Interviewer: The target is a cation-binding protein from Actinomycetes, with this sequence: MDAARLIAWDHELRSAHSRLRAALAATREALDQGGSAPDATSELVLYCIGFCAALDGHHGAEDRMLFPALRTEHPELGGVIDKLMQDHSMLAHLLGSLRTAAERGDDAPTIAGHLDGIAAIMESHFRFEEREILEPLRALALDGDVKTVLGPL

The starting minibinder is: GVADRLRRYLRDIERQELTPEQRAEFEFKKRVFLRIIEIIESEPDLKKQMRRIGRTMIQELPVLVRFAQ

Predicted complex (target, then binder):
Amino acid sequence: MDAARLIAWDHELRSAHSRLRAALAATREALDQGGSAPDATSELVLYCIGFCAALDGHHGAEDRMLFPALRTEHPELGGVIDKLMQDHSMLAHLLGSLRTAAERGDDAPTIAGHLDGIAAIMESHFRFEEREILEPLRALALDGDVKTVLGPL
Amino acid sequence: GVADRLRRYLRDIERQELTPEQRAEFEFKKRVFLRIIEIIESEPDLKKQMRRIGRTMIQELPVLVRFAQ
Repeated sequence: MDAARLIAWDHELRSAHSRLRAALAATREALDQGGSAPDATSELVLYCIGFCAALDGHHGAEDRMLFPALRTEHPELGGVIDKLMQDHSMLAHLLGSLRTAAERGDDAPTIAGHLDGIAAIMESHFRFEEREILEPLRALALDGDVKTVLGPL
Repeated sequence: GVADRLRRYLRDIERQELTPEQRAEFEFKKRVFLRIIEIIESEPDLKKQMRRIGRTMIQELPVLVRFAQ
């Protein structure tokens, strides 16, 4: 691989996770600023839809692009990658539930419950992923556009 | 649907008495929100719709974070 063309996939993963953490924080702030006002939940719906789309897109791209490449270069990580993809499947289900609740107009406490559950699992998942694969990613020779490999981040 | 509810929300905020700072914040958010609403209304392929919405969310995140705090 041409060294001038290497993408630092460990850096790009950390950057993607940083932006997703910020998107979640923005969504939680919209929830908190909405208080008990019924009309404020409409803004929260937009944040929820956007966050769901961003996180699901990130995980989908990893499943299709990053993880196959990583598995090929590091067969010993197969179990780790299986666990990561299992987390993605669980999060995709939870994100679907959040989006449905938001689009249906469920109240703020219901949306907060969905967000709290997703936040805990997302953070645990990001910490595990970073711990297990950041070092292998430093040398990963994967050609591709960052947004194709890690989602439209 | 959800798009109609979101458009009513934007219209309701525009009718309120806003301070100049509140109006500036609303105008920036409105541009982002309308882009998302238009995608919901116009994109029938759900997978493509989600990709377009996610891109918009992340592209506008600096604006959304500033005003969400």

Designer: Every structure here, and every rise or fall in binding, is computed rather than measured.

Interviewer: Relative to the starting design, is the L46R variant a tighter or a looser binder?

Designer: Tighter, by prediction, so it becomes the current lead. Leu46, on the binder's third helix, has no lasting contact with the target. The arginine replacing it lies near target Arg99, and like charges normally repel, so the contacts don't explain the gain.

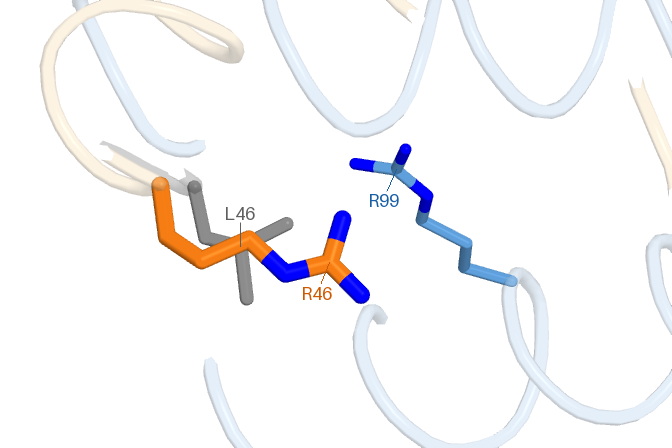
L46R beside target Arg99, with the old side chain in gray, the new one in orange and the target's residues in blue. In every panel, a dashed line is a polar contact in that particular model; the discussion ignores those that don't recur across predictions.

Interviewer: Does R55M improve complementarity at the interface?

Designer: No, predicted binding worsens. On the third helix, both arginine and methionine rest against target Pro152, but nearby the binder's Ile58 loses touch with target Arg19. The cost may therefore be indirect. Arg55 stays.

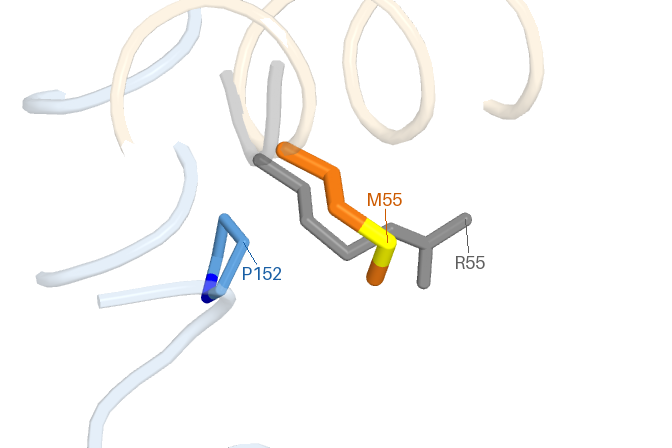
R55M with target Pro152.

Interviewer: Would I58A be a gain or a loss for binding?

Designer: A predicted loss. Ile58, also on the third helix, reaches target Arg19, Ala54 and Leu153, whereas alanine meets Pro152 and Leu153. Binder Arg46 and Val65 pick up target Arg99 and Ala22 respectively, while binder Arg55 leaves Pro152. Those adjustments probably cannot replace the hydrophobic surface that isoleucine buries.

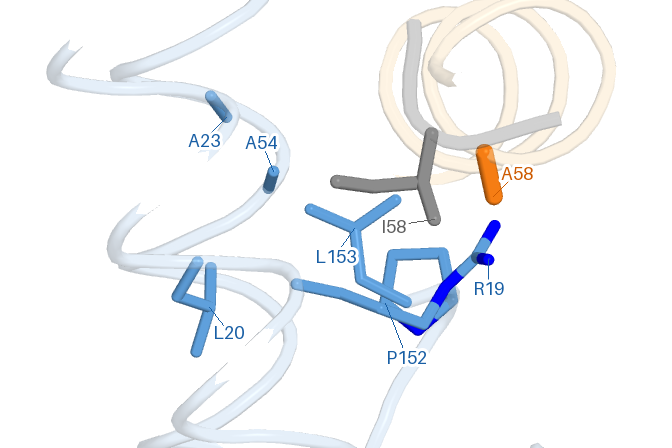
I58A among target Arg19, Ala54, Pro152 and Leu153.

Interviewer: Is the I37R variant tighter or looser than the current lead?

Designer: Looser, as modelled. Ile37, on the second helix, only grazes target Leu46, and arginine finds no stable partner. The binder shifts: its third helix gains contacts, but on its first helix Val2 and Arg5 let go of target Glu103, and Leu6 of target Val45. A residue with little direct contact may still influence how the helices sit.

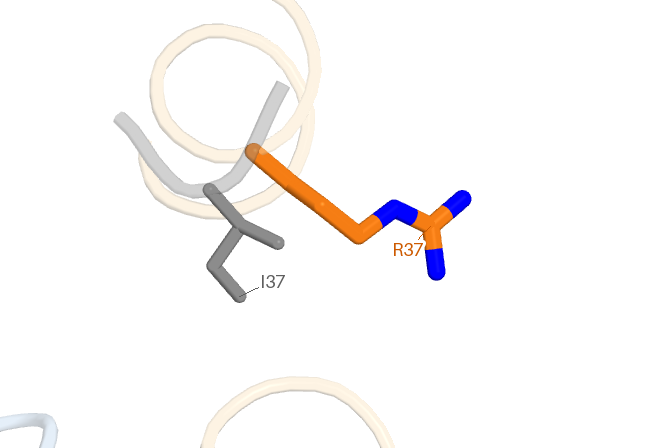
I37R, with the old binder laid onto the new pose and no target residue near enough to draw.

Interviewer: Does L64F make for a better fit?

Designer: No, binding is predicted to weaken. Leu64, late in the third helix, lies against target Tyr47 and also hydrogen-bonds to it through the backbone. The phenylalanine variant cannot be placed reliably on the target. Its rigid ring may be the wrong shape for this spot, but there are no new contacts to confirm that.

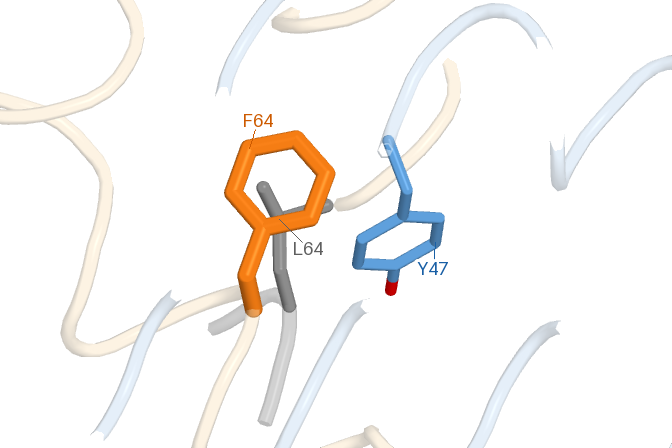
L64F with target Tyr47.

Interviewer: Would R55M and L64V together be a gain or a loss?

Designer: A large predicted loss. In the current lead, Arg55 meets target Pro152 and Leu64 meets target Tyr47; with both replaced, the binding arrangement becomes uncertain. R55M is unfavorable alone, so the drop cannot simply be assigned to the shorter valine. Neither mutation is kept.

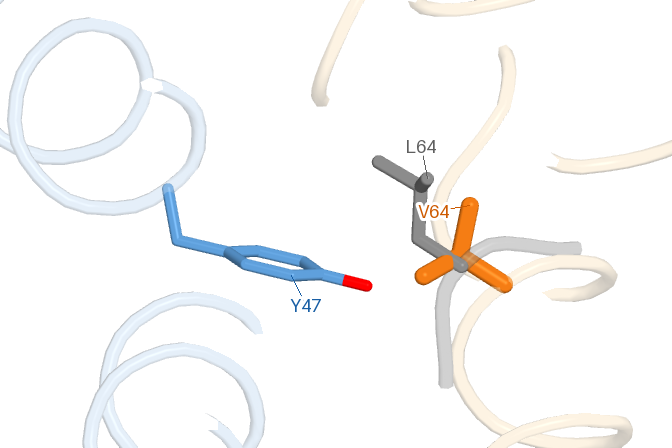
L64V, from the paired variant, with target Tyr47.

Interviewer: Does R5L give a tighter or a looser binder?

Designer: Far looser, by prediction. Arg5, on the first helix, donates a hydrogen bond to the backbone of target Glu103. A leucine side chain cannot do that, and no dependable bound structure emerges. The long polar side chain plausibly helps hold this end of the helix in place.

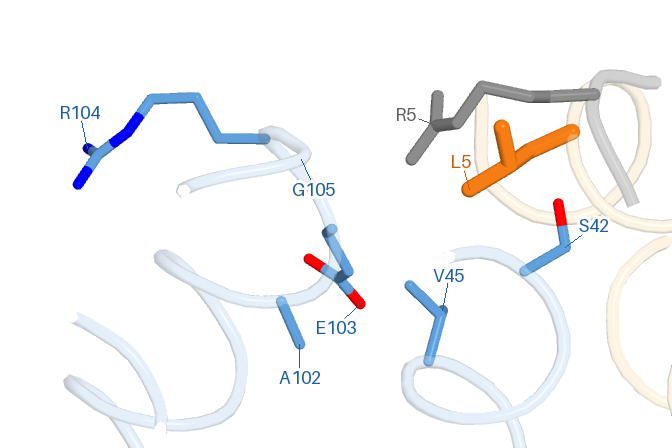
R5L near target Ser42, Val45 and Glu103.

Interviewer: Does I53M improve complementarity?

Designer: No, computed binding worsens sharply. Ile53, on the third helix, nestles against target Ile49 and Ala53, while the methionine variant has no trustworthy placement. Both residues are hydrophobic, so I infer that shape matters: a compact, branched side chain seems to suit this patch better than a long, flexible one.

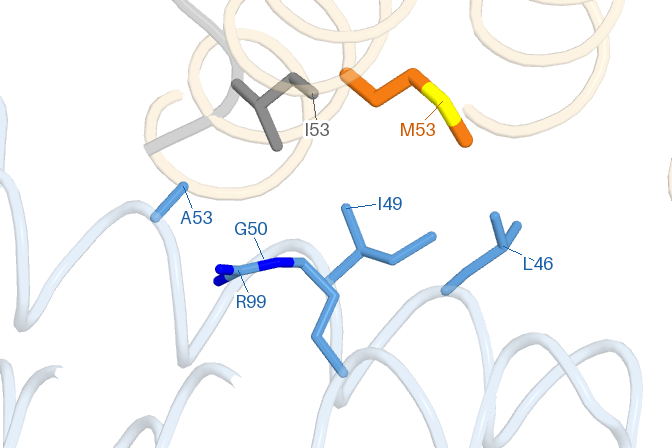
I53M among target Leu46, Ile49, Gly50 and Ala53.

Interviewer: Is L6I a gain or a loss?

Designer: A loss in the predictions. Leu6, on the first helix, covers target Ser42, Val45 and Leu46, and isoleucine misses Val45. Farther away, binder Gln49 loses its hydrogen bond to target Arg99, and binder Met57 and Leu64 part from target Ala23 and Tyr47. Moving the side chain's branch closer to the backbone apparently disturbs the fit well beyond this position.

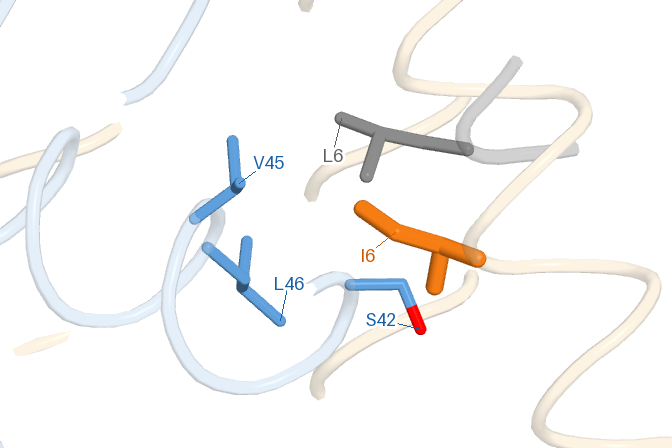
L6I with target Ser42, Val45 and Leu46.

Interviewer: Compared with the current lead, is M50Y tighter or looser?

Designer: It is expected to be looser. Met50, on the third helix, touches target Ala53, whereas tyrosine meets target Ile49 and Glu103 in a shifted pose. Binder Met57 gains target Leu46, but binder Val2, Leu6 and Phe33 lose target Glu103, Val45 and Tyr47 respectively. Accommodating the ring may cost more than it returns. The current lead still carries only L46R.

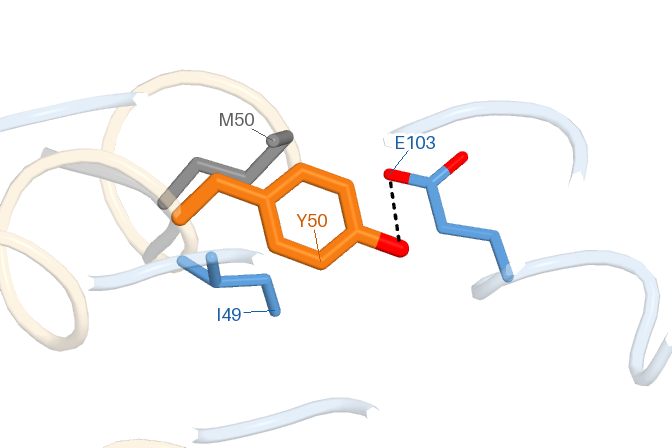
M50Y with target Ile49 and Glu103, the old binder laid onto the new pose.

Interviewer: Do F33Y and I53V together improve the fit?

Designer: Yes, predicted binding improves, and both join L46R in the current lead. On the second helix, Tyr33 keeps phenylalanine's contacts with target Glu43 and Leu46, gives up Tyr47, and adds a hydrogen bond to Glu43, a natural partner for a hydroxyl. The smaller Val53 retains target Ile49 but not Ala53.

The binder also resettles. Its Met50, Met57 and Ile58 gain target Glu103, Leu46 and Ala53 respectively, while its Val2 and Arg5 release Glu103 and its Leu6 leaves target Val45. The new hydrogen bond may help, but neither mutation can take the credit alone.

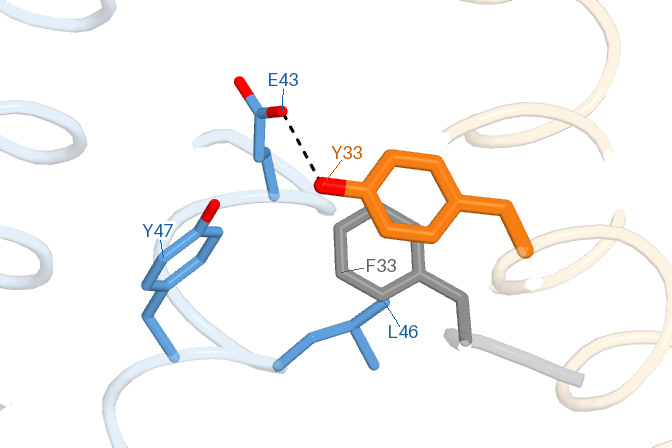
F33Y with target Glu43, Leu46 and Tyr47.

Interviewer: Would L6I with A68I be a gain or a loss?

Designer: A large loss, as computed. Position 6 touches target Ser42 and Leu46 with either side chain. Ala68, at the end of the third helix, only brushes target Glu29, while isoleucine presses against Glu29 and Tyr47. The pose moves, bringing binder Arg55 and Leu61 to target Pro152 and Ala23, but pulling binder Met50, Val53 and Met57 off target Glu103, Ile49 and Leu46. Extra bulk at the tip might lever the helix away, though L6I, unfavorable earlier, may share the blame.

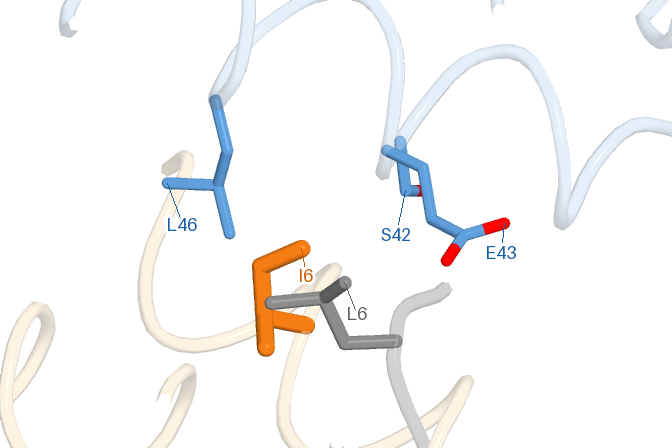
L6I, from the paired variant, with target Ser42, Glu43 and Leu46.

Interviewer: Is L64V by itself tighter or looser than the current lead?

Designer: Much looser, by prediction. Leucine sits against target Tyr47, whereas valine only skims Tyr47 and Ala26, and neighboring binder Val65 loses target Ala22. Given that phenylalanine also fares poorly, this site seems to need leucine's reach without the bulk of a ring.

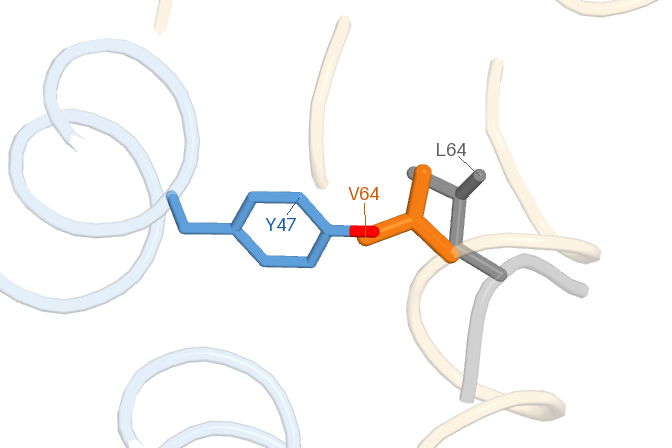
L64V with target Tyr47.

Interviewer: Does Y33H improve complementarity?

Designer: No, modelled binding falls steeply. Histidine still touches target Glu43 and Leu46 but lacks tyrosine's hydrogen bond to Glu43, perhaps because it is too short to present a donor there. Binder Tyr9 gains target Ala40 and binder Ala68 gains target Ala26, evidently without compensating.

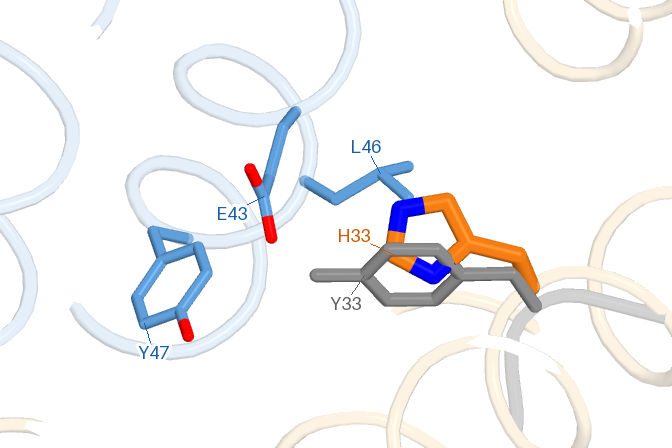
Y33H with target Glu43, Leu46 and Tyr47.

Interviewer: Would V2L be a gain or a loss?

Designer: A large predicted gain, and it enters the current lead. Val2, at the start of the first helix, hardly reaches target Ser42. Leucine extends farther and settles against both Ser42 and Val45. Binder Arg5 now also lies against Ser42 and hydrogen-bonds to the backbone of target Ala40. The longer hydrophobic side chain probably seats this end of the helix more securely.

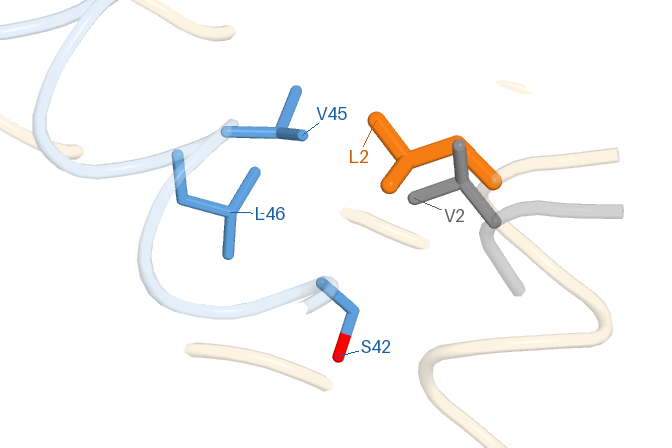
V2L with target Ser42, Val45 and Leu46.

Interviewer: Is the Y33R variant tighter or looser than that?

Designer: Looser, in the predictions, so tyrosine stays. Arginine keeps contact with target Leu46 and replaces tyrosine's hydrogen bond and packing at target Glu43 with a salt bridge. However, binder Lys29 loses its own salt bridge to Glu43, and binder Leu64 loses target Tyr47. The new charge pair seems merely to displace an existing one.

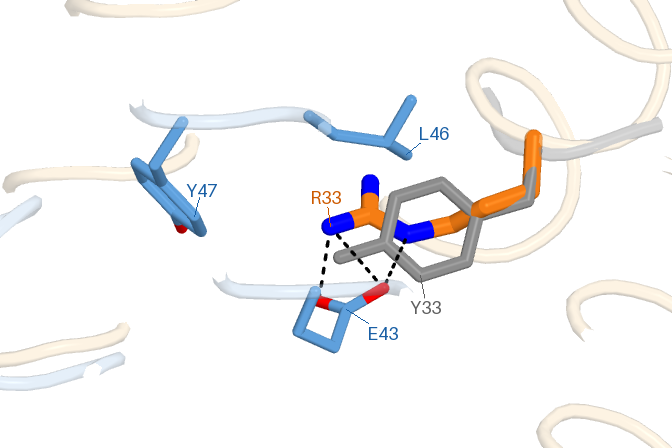
Y33R with target Glu43, Leu46 and Tyr47.

Interviewer: Which design comes out best overall?

Designer: The one carrying V2L, F33Y, L46R and I53V. It is predicted to bind far better than the start, and its interface is modelled with confidence. Its sequence is: GLADRLRRYLRDIERQELTPEQRAEFEFKKRVYLRIIEIIESEPDRKKQMRRVGRTMIQELPVLVRFAQ

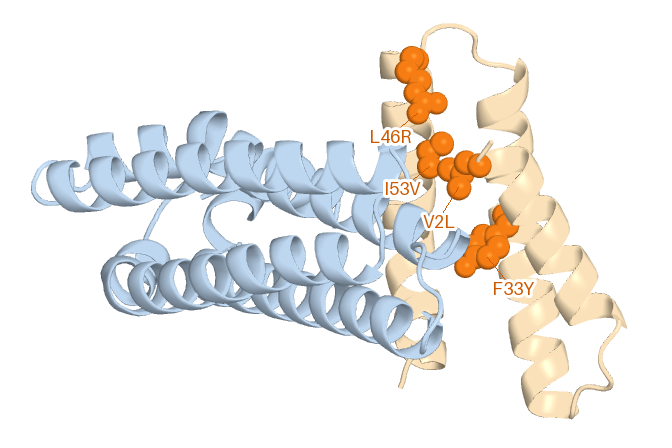
The whole final complex, with the target in pale blue, the binder in pale orange and side chains that differ from the start as orange spheres.

Interviewer: What does this target want from a binder?

Designer: The predictions favor closely fitted hydrophobic side chains along the target helix running from Ser42 to Ala54, with polar partners around its Glu43. On the binder's first helix, that means leucines at 2 and 6, together covering target Ser42, Val45 and Leu46, and Arg5 reaching the target backbone. Binder Tyr9 and Tyr33 hydrogen-bond to Glu43, Lys29 supplies the opposite charge, and Ile36 helps cover target Leu46.

On the third helix, they favor Met50, a compact branched residue at 53 against target Ile49, and a substantial hydrophobic residue such as Ile58 against target Ala54 and Leu153. Binder Met57, Leu61 and Leu64 gather around target Tyr47. Arginine is preferred at binder positions 46 and 55, for less clear reasons.

The predictions disfavor shortening binder residues 58 or 64, putting a ring at 50 or 64, lengthening 53, charging 37, and exchanging Arg5 for leucine or Tyr33 for histidine or arginine. Even isoleucine for leucine at 6 is predicted to cost binding, so match shape as well as chemistry, and weigh each new contact against those it displaces.